The target is a DUF3052 family protein from Caulobacteraceae.

Target sequence: MAVVSTKSRMDKIGVKGGMRVAVMGVKDPTLSAELAEQGAVPVAELGNLDILFYAADSAEALARIDALVPMLADKGALWVVSAKGKSAIVKGAEVIEAAKAKGLIDNKVVAFSPTHSSLRFTRAKVAAPDPAEG

Starting minibinder: QNYRKSAPYKDFEAFAREQARLNGVSVKDLREYNGDWFNILGSRPTSPERLDDYKDEVAHGAALLKKEKEAAQ

Predicted structure:
């Protein structure tokens, strides 16, 4: 049965204590406080990130996604935040295609705020060693 | 390619319509509230696991729309 979740967005996104988190261009009035309450470590050094929140509010923002991929830890996630509705400059399908072109794959959607959605991206399976291929 | 006639898309569309009905909101409003989910699911093949994620968000969106409509009245 599909159930409307009452979990906080921090829980849905999976922010846990000790995670290295950076926020780029996301203007959300409570995000910083919520991250702190979860024990996340906000970092200015953009490397080995467990989570990167990134605002996709323009075509230029989409073009920059390739520069973000190296900032992620191996299991790190890029959460692209974009506006809802028909007036949104950047649409979710465009975010998915831009991220896919850079080796990422979407694997979760979270309602970020009344005005914004968020999409989780991780590295698609890339030339990793075959685990036990005969 | 157009996946709007695919079984996963039709399942999602029927689910969204039921959520709208249960919450007393229009499918049009729910579609606009949840961004591009209908367009995304109509434009690519979708696995059952991904479909469940989008269904959860549509259900959440319908409930939020209901609350917003009630608060606005």
């Amino acid at each position: 049965m599909a159930v409307v979740s009452t979990k906080s967005r921090m829980d849905k996104i999976g922010v846990k204590g000790g995670m290295r988190v950076a926020v780029m261009g996301v203007k959300d009035p409570t995000l910083s406080a919520e991250l702190a309450e979860q024990g996340a470590v906000p970092v200015a050094e953009l490397g080995n990130l467990d989570i990167l929140f990134y605002a996709a509010d323009s075509a230029e923002a989409l073009a920059r996604i390739d520069a973000l991929v190296p900032m992620l830890a191996d299991k790190g996630a890029l959460w692209v935040v974009s506006a809802k509705g028909k007036s949104a400059i950047v649409k979710g399908a465009e975010v998915i295609e831009a991220a896919k072109a850079k080796g990422l794959i979407d694997n979760k959607v979270v309602a970020f705020s009344p005005t914004h959605s968020s999409l989780r991206f991780t590295r698609a399976k890339v030339a990793a060693p075959d685990p036990a291929e005969g | 390619q157009n996946y709007r006639k695919s079984a996963p898309y039709k399942d999602f569309e029927a689910f969204a319509r039921e959520q709208a009905r249960l919450n007393g909101v229009s499918v049009k409003d729910l579609r606009e509230y949840n961004g591009d989910w209908f367009n995304i699911l109509g434009s690519r093949p979708t696995s059952p696991e991904r479909l469940d994620d989008y269904k959860d968000e549509v259900a959440h969106g319908a409930a939020l729309l209901k609350k917003e409509k009630e608060a606005a009245q």

Every structure and every verdict on binding here came from computation, not from experiment.

The first mutant changed the binder's phenylalanine 15 to alanine, arginine 50 to lysine and alanine 59 to leucine. Phe15, in helix 1, had rested against target Ala2. In helix 3, Arg50 had touched target Asn107 and hydrogen-bonded to the Asp106 backbone, while Ala59 had no stable partner. The mutant scored level with the starting design, which remained the reference. Ala15 lost its contact and Lys50 only grazed the target, but Leu59 reached target Val4. Binder Tyr33, Asp56 and Glu57 also gained polar links to target Gly85, Lys12 and Lys84, respectively, so gains and losses may have cancelled.

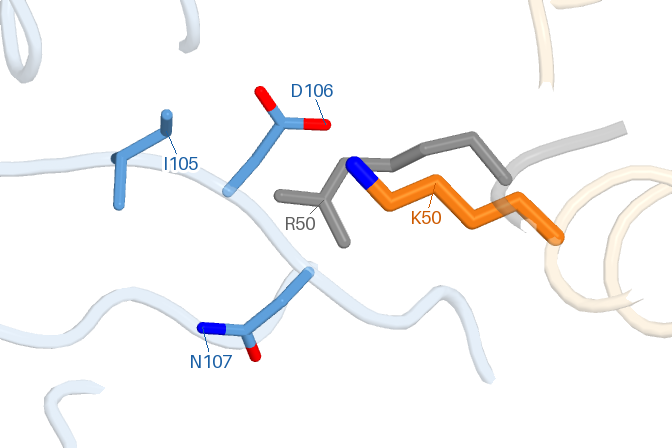
Arginine 50 to lysine near target Ile105, Asp106 and Asn107, with the old side chain gray, the new one orange and target residues blue. Only one of the repeated predictions is pictured each time, with dashes for its possible hydrogen bonds; the description keeps to bonds found in a majority of the models.

Isoleucine 40 to phenylalanine was paired with tyrosine 54 to methionine. Ile40, in helix 2, had sat against target Gly92, Ala93 and Ile96, and Tyr54, in helix 3, against Val109. Predicted binding was weaker, and the mutant could not be placed reliably. A ring may have been too bulky against the target helix, or Val109 may have missed the tyrosine's broad face.

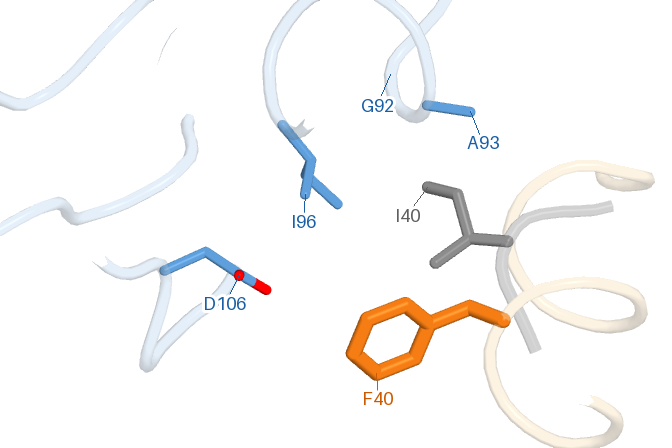
Isoleucine 40 to phenylalanine near target Gly92, Ala93, Ile96 and Asp106.

Arginine 50 to methionine, made alone, replaced the side chain that bonded to the target's Asp106 backbone and touched Asn107. This mutant scored far above the reference and took its place. Met50 lay against target Asn107 and Lys108. Binder Asp53 now touched target Val109 and hydrogen-bonded to its backbone, and binder Asp56 formed a salt bridge with target Lys12. A neutral, flexible chain probably suited the neighborhood of Lys108 better than another positive charge, letting helix 3 settle along the strand.

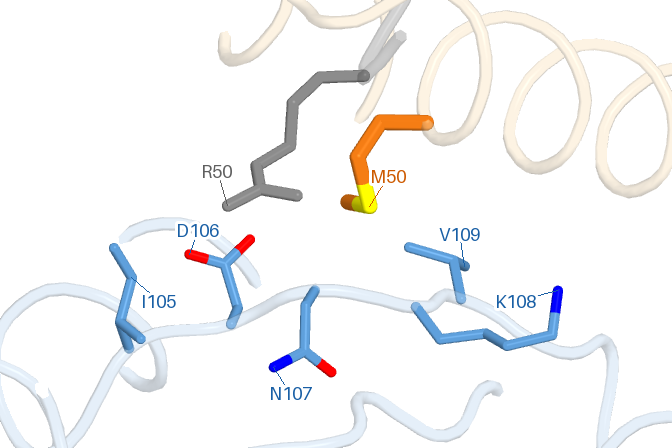
Arginine 50 to methionine beside the target stretch from Ile105 to Val109.

Next came aspartate 53 to proline in helix 3. Asp53 had touched target Lys108 and Val109, forming a salt bridge with the former and a backbone hydrogen bond with the latter. The mutant was predicted to bind far more weakly and had no dependable placement. Proline could supply neither polar interaction and may also have distorted the helix.

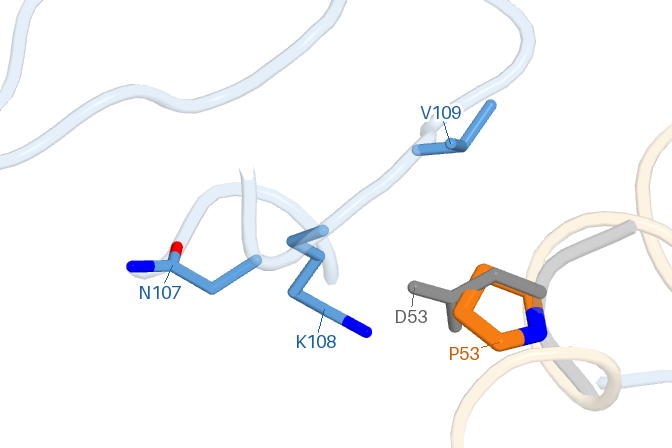
Aspartate 53 to proline, overlaid on the reference pose, near target Asn107, Lys108 and Val109.

Aspartate 36 to serine, threonine 46 to isoleucine and aspartate 52 to glutamate were made together. Asp36, in helix 2, had touched target Lys91 and Gly92 and hydrogen-bonded to the backbone of Gly92 and Ala93. Thr46, in a loop, and Asp52, in helix 3, had no lasting contacts. The combination scored below the reference. Ser36 kept only the Gly92 bond, and the other new residues stayed clear of the target. Binder Met50 lost target Lys108, and binder Asp53 lost Val109. Serine may have been a poorer partner for the start of the target helix, though its effect was not isolated.

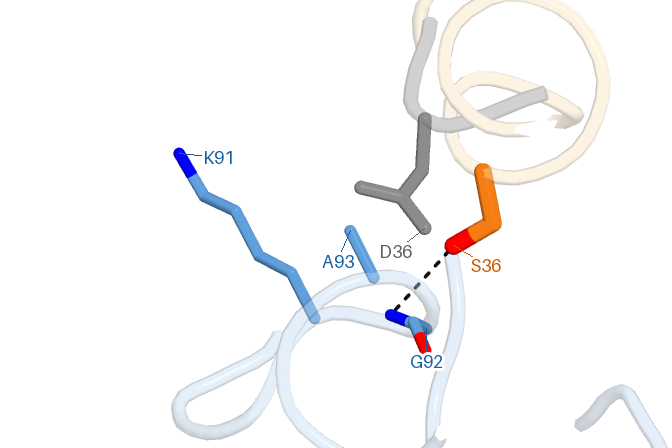
Aspartate 36 to serine near target Lys91, Gly92 and Ala93.

Phenylalanine 15 to leucine altered a helix 1 residue that in this reference touched target Val3. Predicted binding fell steeply. Leu15 found no stable partner and the binder shifted, separating its Tyr33 from target Pro114 and costing its Asp36 the Lys91 contact and Gly92 bond. The ring may have helped hold this pose. Alanine had been tolerated here alongside other mutations, however, so the need for it probably depended on context.

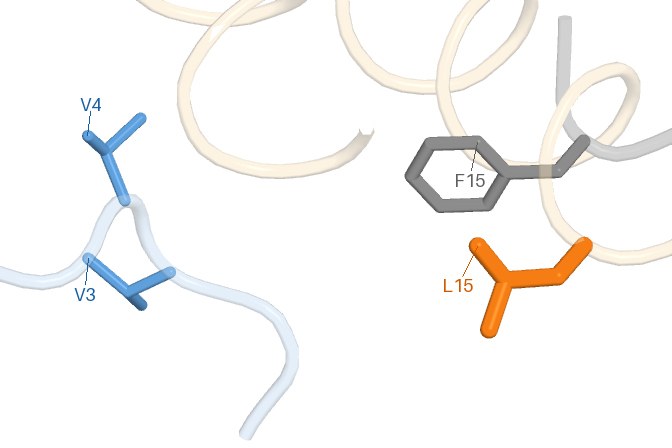
Phenylalanine 15 to leucine near target Val3 and Val4.

Methionine 50 to phenylalanine put a ring where the binder had lain against target Asn107 and Lys108. It scored far below the reference. Phe50 touched target Asp106 and Asn107 instead, and binder Asp53 lost its bond to the target's Val109 backbone. Hydrophobicity alone seemed insufficient, with the rigid ring perhaps preventing the close approach that methionine allowed.

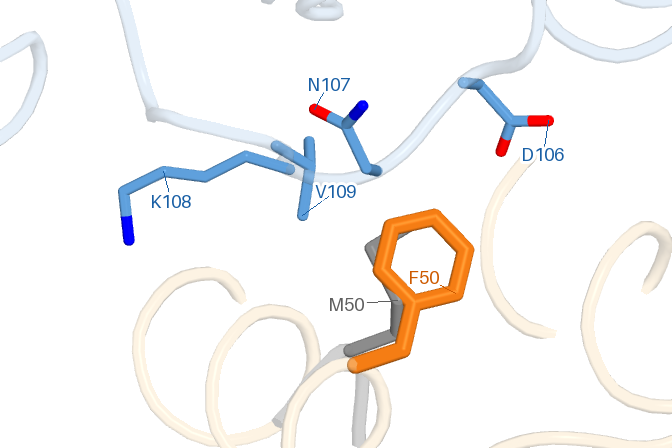
Methionine 50 to phenylalanine beside target Asp106, Asn107, Lys108 and Val109.

Another mutant combined arginine 44 to tyrosine with glutamate 57 to arginine. Arg44, in a loop, had formed a salt bridge with target Asp106. Glu57, in helix 3, had touched target Val109 and Ala111 and hydrogen-bonded to Ser117 and the Ala111 backbone. Much weaker binding was predicted, with no trustworthy arrangement of the complex. Either mutation could have been responsible: tyrosine removed a charge pair, and arginine was ill-suited to replace a hydrogen-bond acceptor.

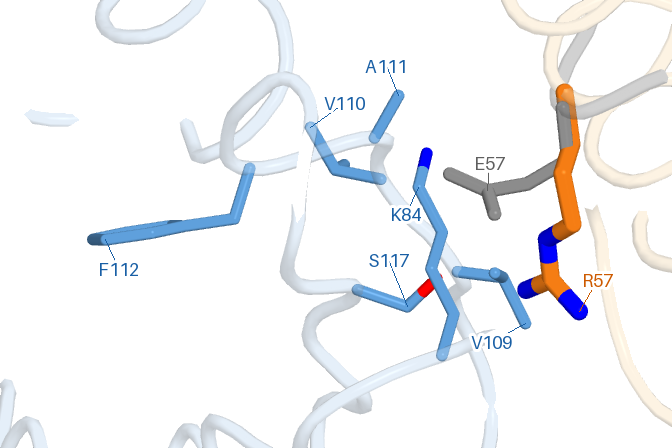
Glutamate 57 to arginine, overlaid on the reference pose, near target Lys84, Val109 to Phe112, and Ser117.

Methionine 50 to leucine, aspartate 53 to histidine and glutamate 57 to glutamine all fell on the face of helix 3 that had followed the target strand from Asn107 to Ala111. The mutant scored well below the reference, and its position on the target was uncertain. Losing both carboxylates plausibly undid the polar pairing with the strand, although leucine's branching may also have mattered.

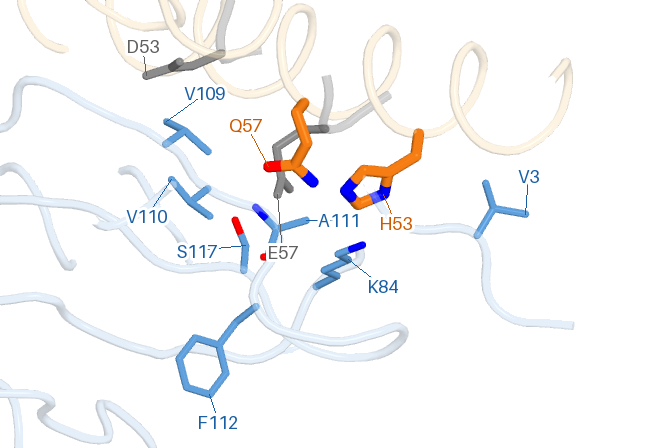
Glutamate 57 to glutamine and aspartate 53 to histidine, with target Val3, Lys84, Val109 to Phe112, and Ser117.

The same face received aspartate 53 to threonine, tyrosine 54 to tryptophan and glutamate 57 to phenylalanine. All the old residues had touched target Val109, with the acids also bonding to the strand's backbone. This set was predicted to bind much more weakly and gave no credible placement. Larger rings probably could not substitute for those polar bonds and may have crowded the strand.

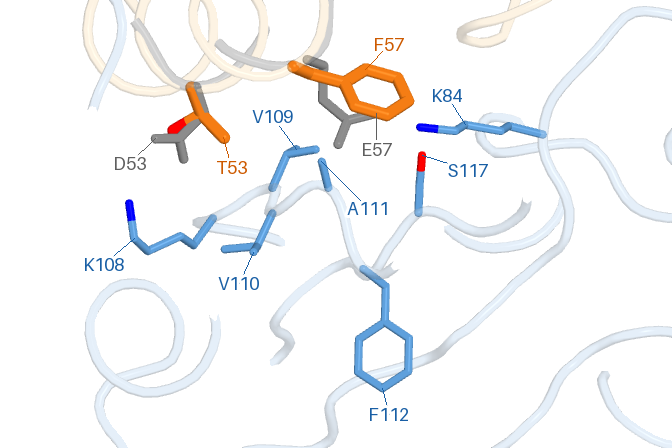
Glutamate 57 to phenylalanine and aspartate 53 to threonine, overlaid on the reference pose, near target Lys84, Lys108 to Phe112, and Ser117.

Phenylalanine 15 to leucine was then combined with tyrosine 33 to glycine and aspartate 36 to glutamate. Phe15 had touched target Val3, and Asp36 the stretch from Lys91 to Ala93. Tyr33, in helix 2, had leaned on target Lys84, paired backbone to backbone with Gly85 and hydrogen-bonded to the Pro114 backbone. The result ranked far below the reference, with the pose unresolved. Leu15 had already been costly alone, so the effects of the other mutations could not be read.

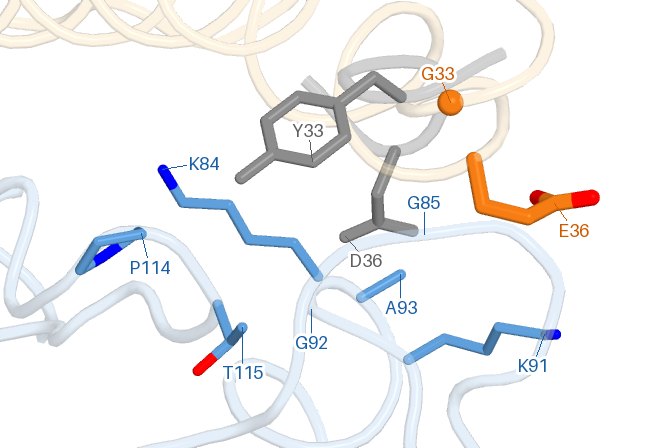
Aspartate 36 to glutamate and tyrosine 33 to glycine, with target Lys84, Gly85, Lys91 to Ala93, Pro114 and Thr115.

Methionine 50 to lysine came with histidine 60 to glutamate, both in helix 3. Met50 had touched target Asn107 and Lys108, and His60 had touched Ala111. The pair was predicted to bind more weakly. Glu60 formed a salt bridge with target Lys12, but binder Asp56 lost its own, and Lys50 merely brushed target Asp106. The binder moved, and its Asp53 left target Val109. Returning a positive charge to position 50 may have reversed methionine's benefit, while Glu60 may have competed for Lys12.

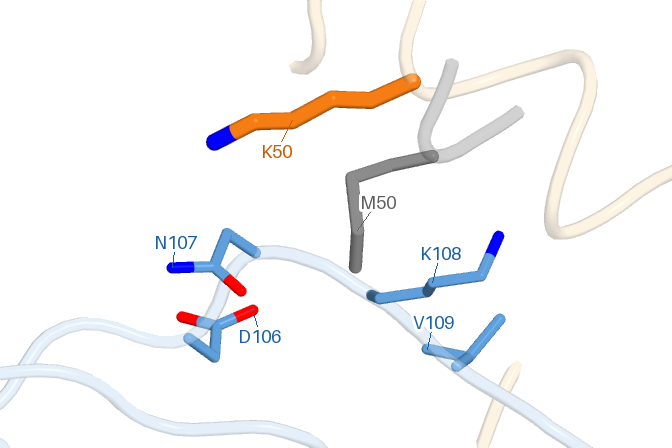
Methionine 50 to lysine beside target Asp106, Asn107, Lys108 and Val109.

Aspartate 11 to glutamate and asparagine 23 to methionine, in helix 1, accompanied leucine 64 to tyrosine in helix 3. Only Leu64 had a steady partner, target Pro114. The mutant was predicted to bind far more tightly and became the reference. Tyr64 covered both Pro114 and Thr115, and binder Tyr33 gained packing against target Gly85. Glu11 and Met23 remained off the interface. An aromatic ring lying on the proline loop was a plausible explanation, but indirect help from helix 1 could not be excluded.

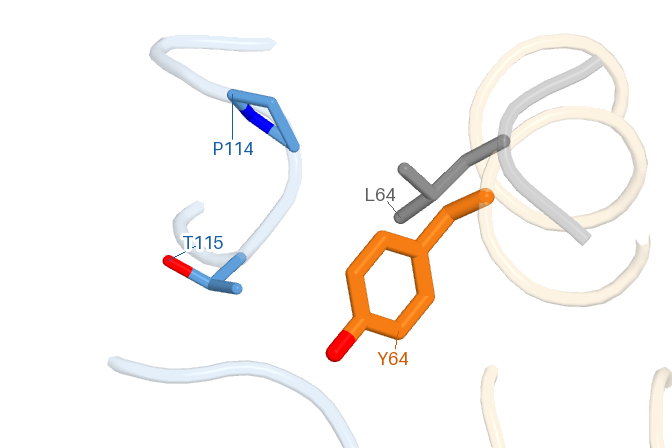
Leucine 64 to tyrosine near target Pro114 and Thr115.

Aspartate 53 to glycine removed the side chain that paired with target Lys108 and bonded to the Val109 backbone. The mutant scored far below the new reference. Gly53 hardly reached Val109, and binder Glu57 lost its bond to the target's Ala111 backbone. Asp53 thus appeared to steady its neighbor too, though glycine may also have loosened the helix.

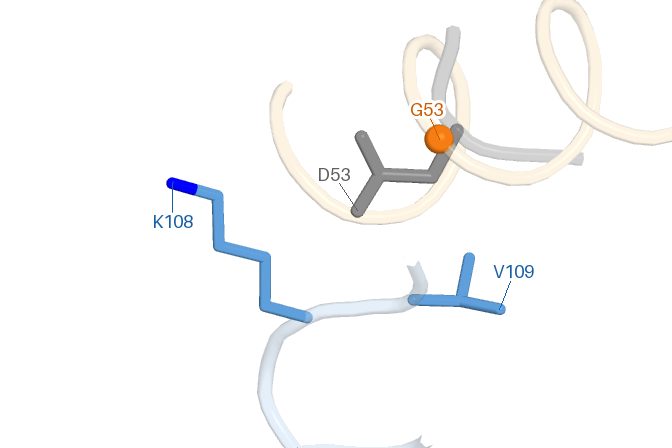
Aspartate 53 to glycine near target Lys108 and Val109.

Tyrosine 33 to glutamine, isoleucine 40 to glutamate and arginine 44 to lysine followed. Tyr33 had contacted target Lys84, Gly85 and Pro114, Ile40 had covered Gly92, Ala93 and Ile96, and Arg44 had paired with Asp106. Predicted binding dropped sharply. Lys44 preserved the salt bridge, but Gln33 kept only the backbone bond to Gly85, and Glu40 touched only Ile96. Lost packing and a charge on a nonpolar patch were the likelier causes.

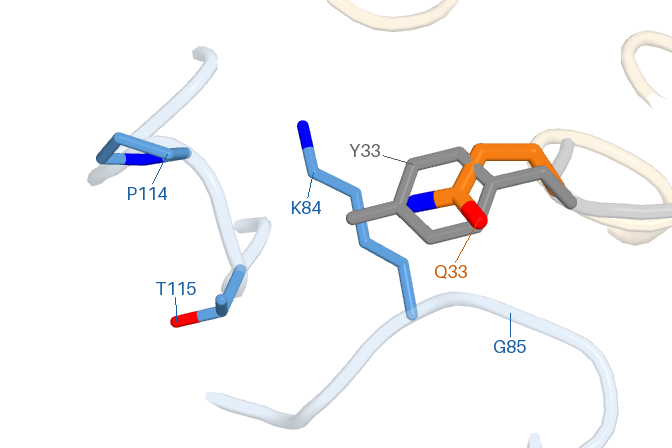
Tyrosine 33 to glutamine near target Lys84, Gly85, Pro114 and Thr115.

Aspartate 53 to asparagine and glutamate 57 to alanine neutralized the acids that had bonded to target Lys108, Val109, Ala111 and Ser117. Together they scored far below the reference. Asn53 still touched Lys108 and Val109 but made no polar bonds, and Ala57 only skimmed Val109 and Ala111. Binder Tyr33, Trp37 and Tyr64 lost packing on target Gly85, Leu119 and Thr115, respectively, suggesting that the acids helped seat the wider interface.

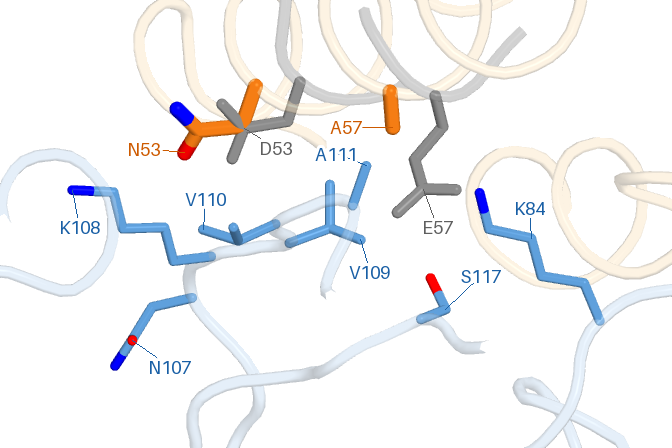
Glutamate 57 to alanine and aspartate 53 to asparagine, with target Lys84, Asn107 to Ala111, and Ser117.

Valine 27 to leucine and tyrosine 33 to phenylalanine both lay in helix 2. Val27 had no stable partner, whereas Tyr33 had packed against target Lys84 and Gly85 and bonded to the Gly85 and Pro114 backbones. This mutant scored above the reference and replaced it. Phe33 kept everything except the Pro114 bond, and Leu27 stayed off the target. The hydroxyl seemed dispensable, but the contacts did not explain the gain.

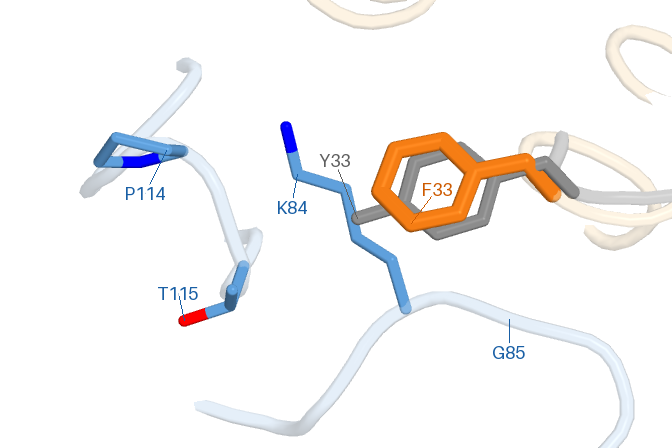
Tyrosine 33 to phenylalanine near target Lys84, Gly85, Pro114 and Thr115.

That mutant was the best overall. It carried Glu11, Met23, Leu27, Phe33, Met50 and Tyr64, had a confidently modelled interface, and was predicted to bind far more tightly than the starting design.

Final sequence: QNYRKSAPYKEFEAFAREQARLMGVSLKDLREFNGDWFNILGSRPTSPEMLDDYKDEVAHGAAYLKKEKEAAQ

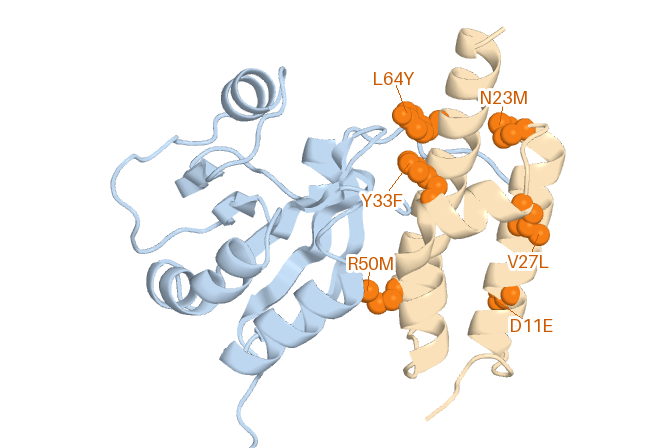
The final complex, with the target pale blue, the binder pale orange and side chains differing from the start shown as orange spheres.

The predictions favored a binder whose helix 3 followed the target strand from Asn107 to Ala111. That meant flexible, neutral Met50 beside target Lys108, Asp53 bonding to Lys108 and the Val109 backbone, and Glu57 engaging Lys84, Ser117 and the Ala111 backbone. Single mutations supported Met50 and Asp53, whereas Glu57 was changed only in combinations.

Around this core, the favored design placed aromatic rings at binder position 33 against target Lys84 and Gly85, at 54 against Val109, and at 64 against Pro114 and Thr115. Binder Asp36 and nonpolar Ile40 met the target helix, Arg44 paired with target Asp106, and His60 touched target Val4 and Ala111. Binder Trp37, on target Val109, Ser117 and Leu119, and binder Asp56, paired with target Lys12, were never varied.

The predictions argued against removing the acid at 53, putting a ring or positive charge at 50, or swapping Phe15 for leucine. With less certainty, they also disfavored replacing Glu57, losing the ring at 33, or putting extra bulk or charge at 40.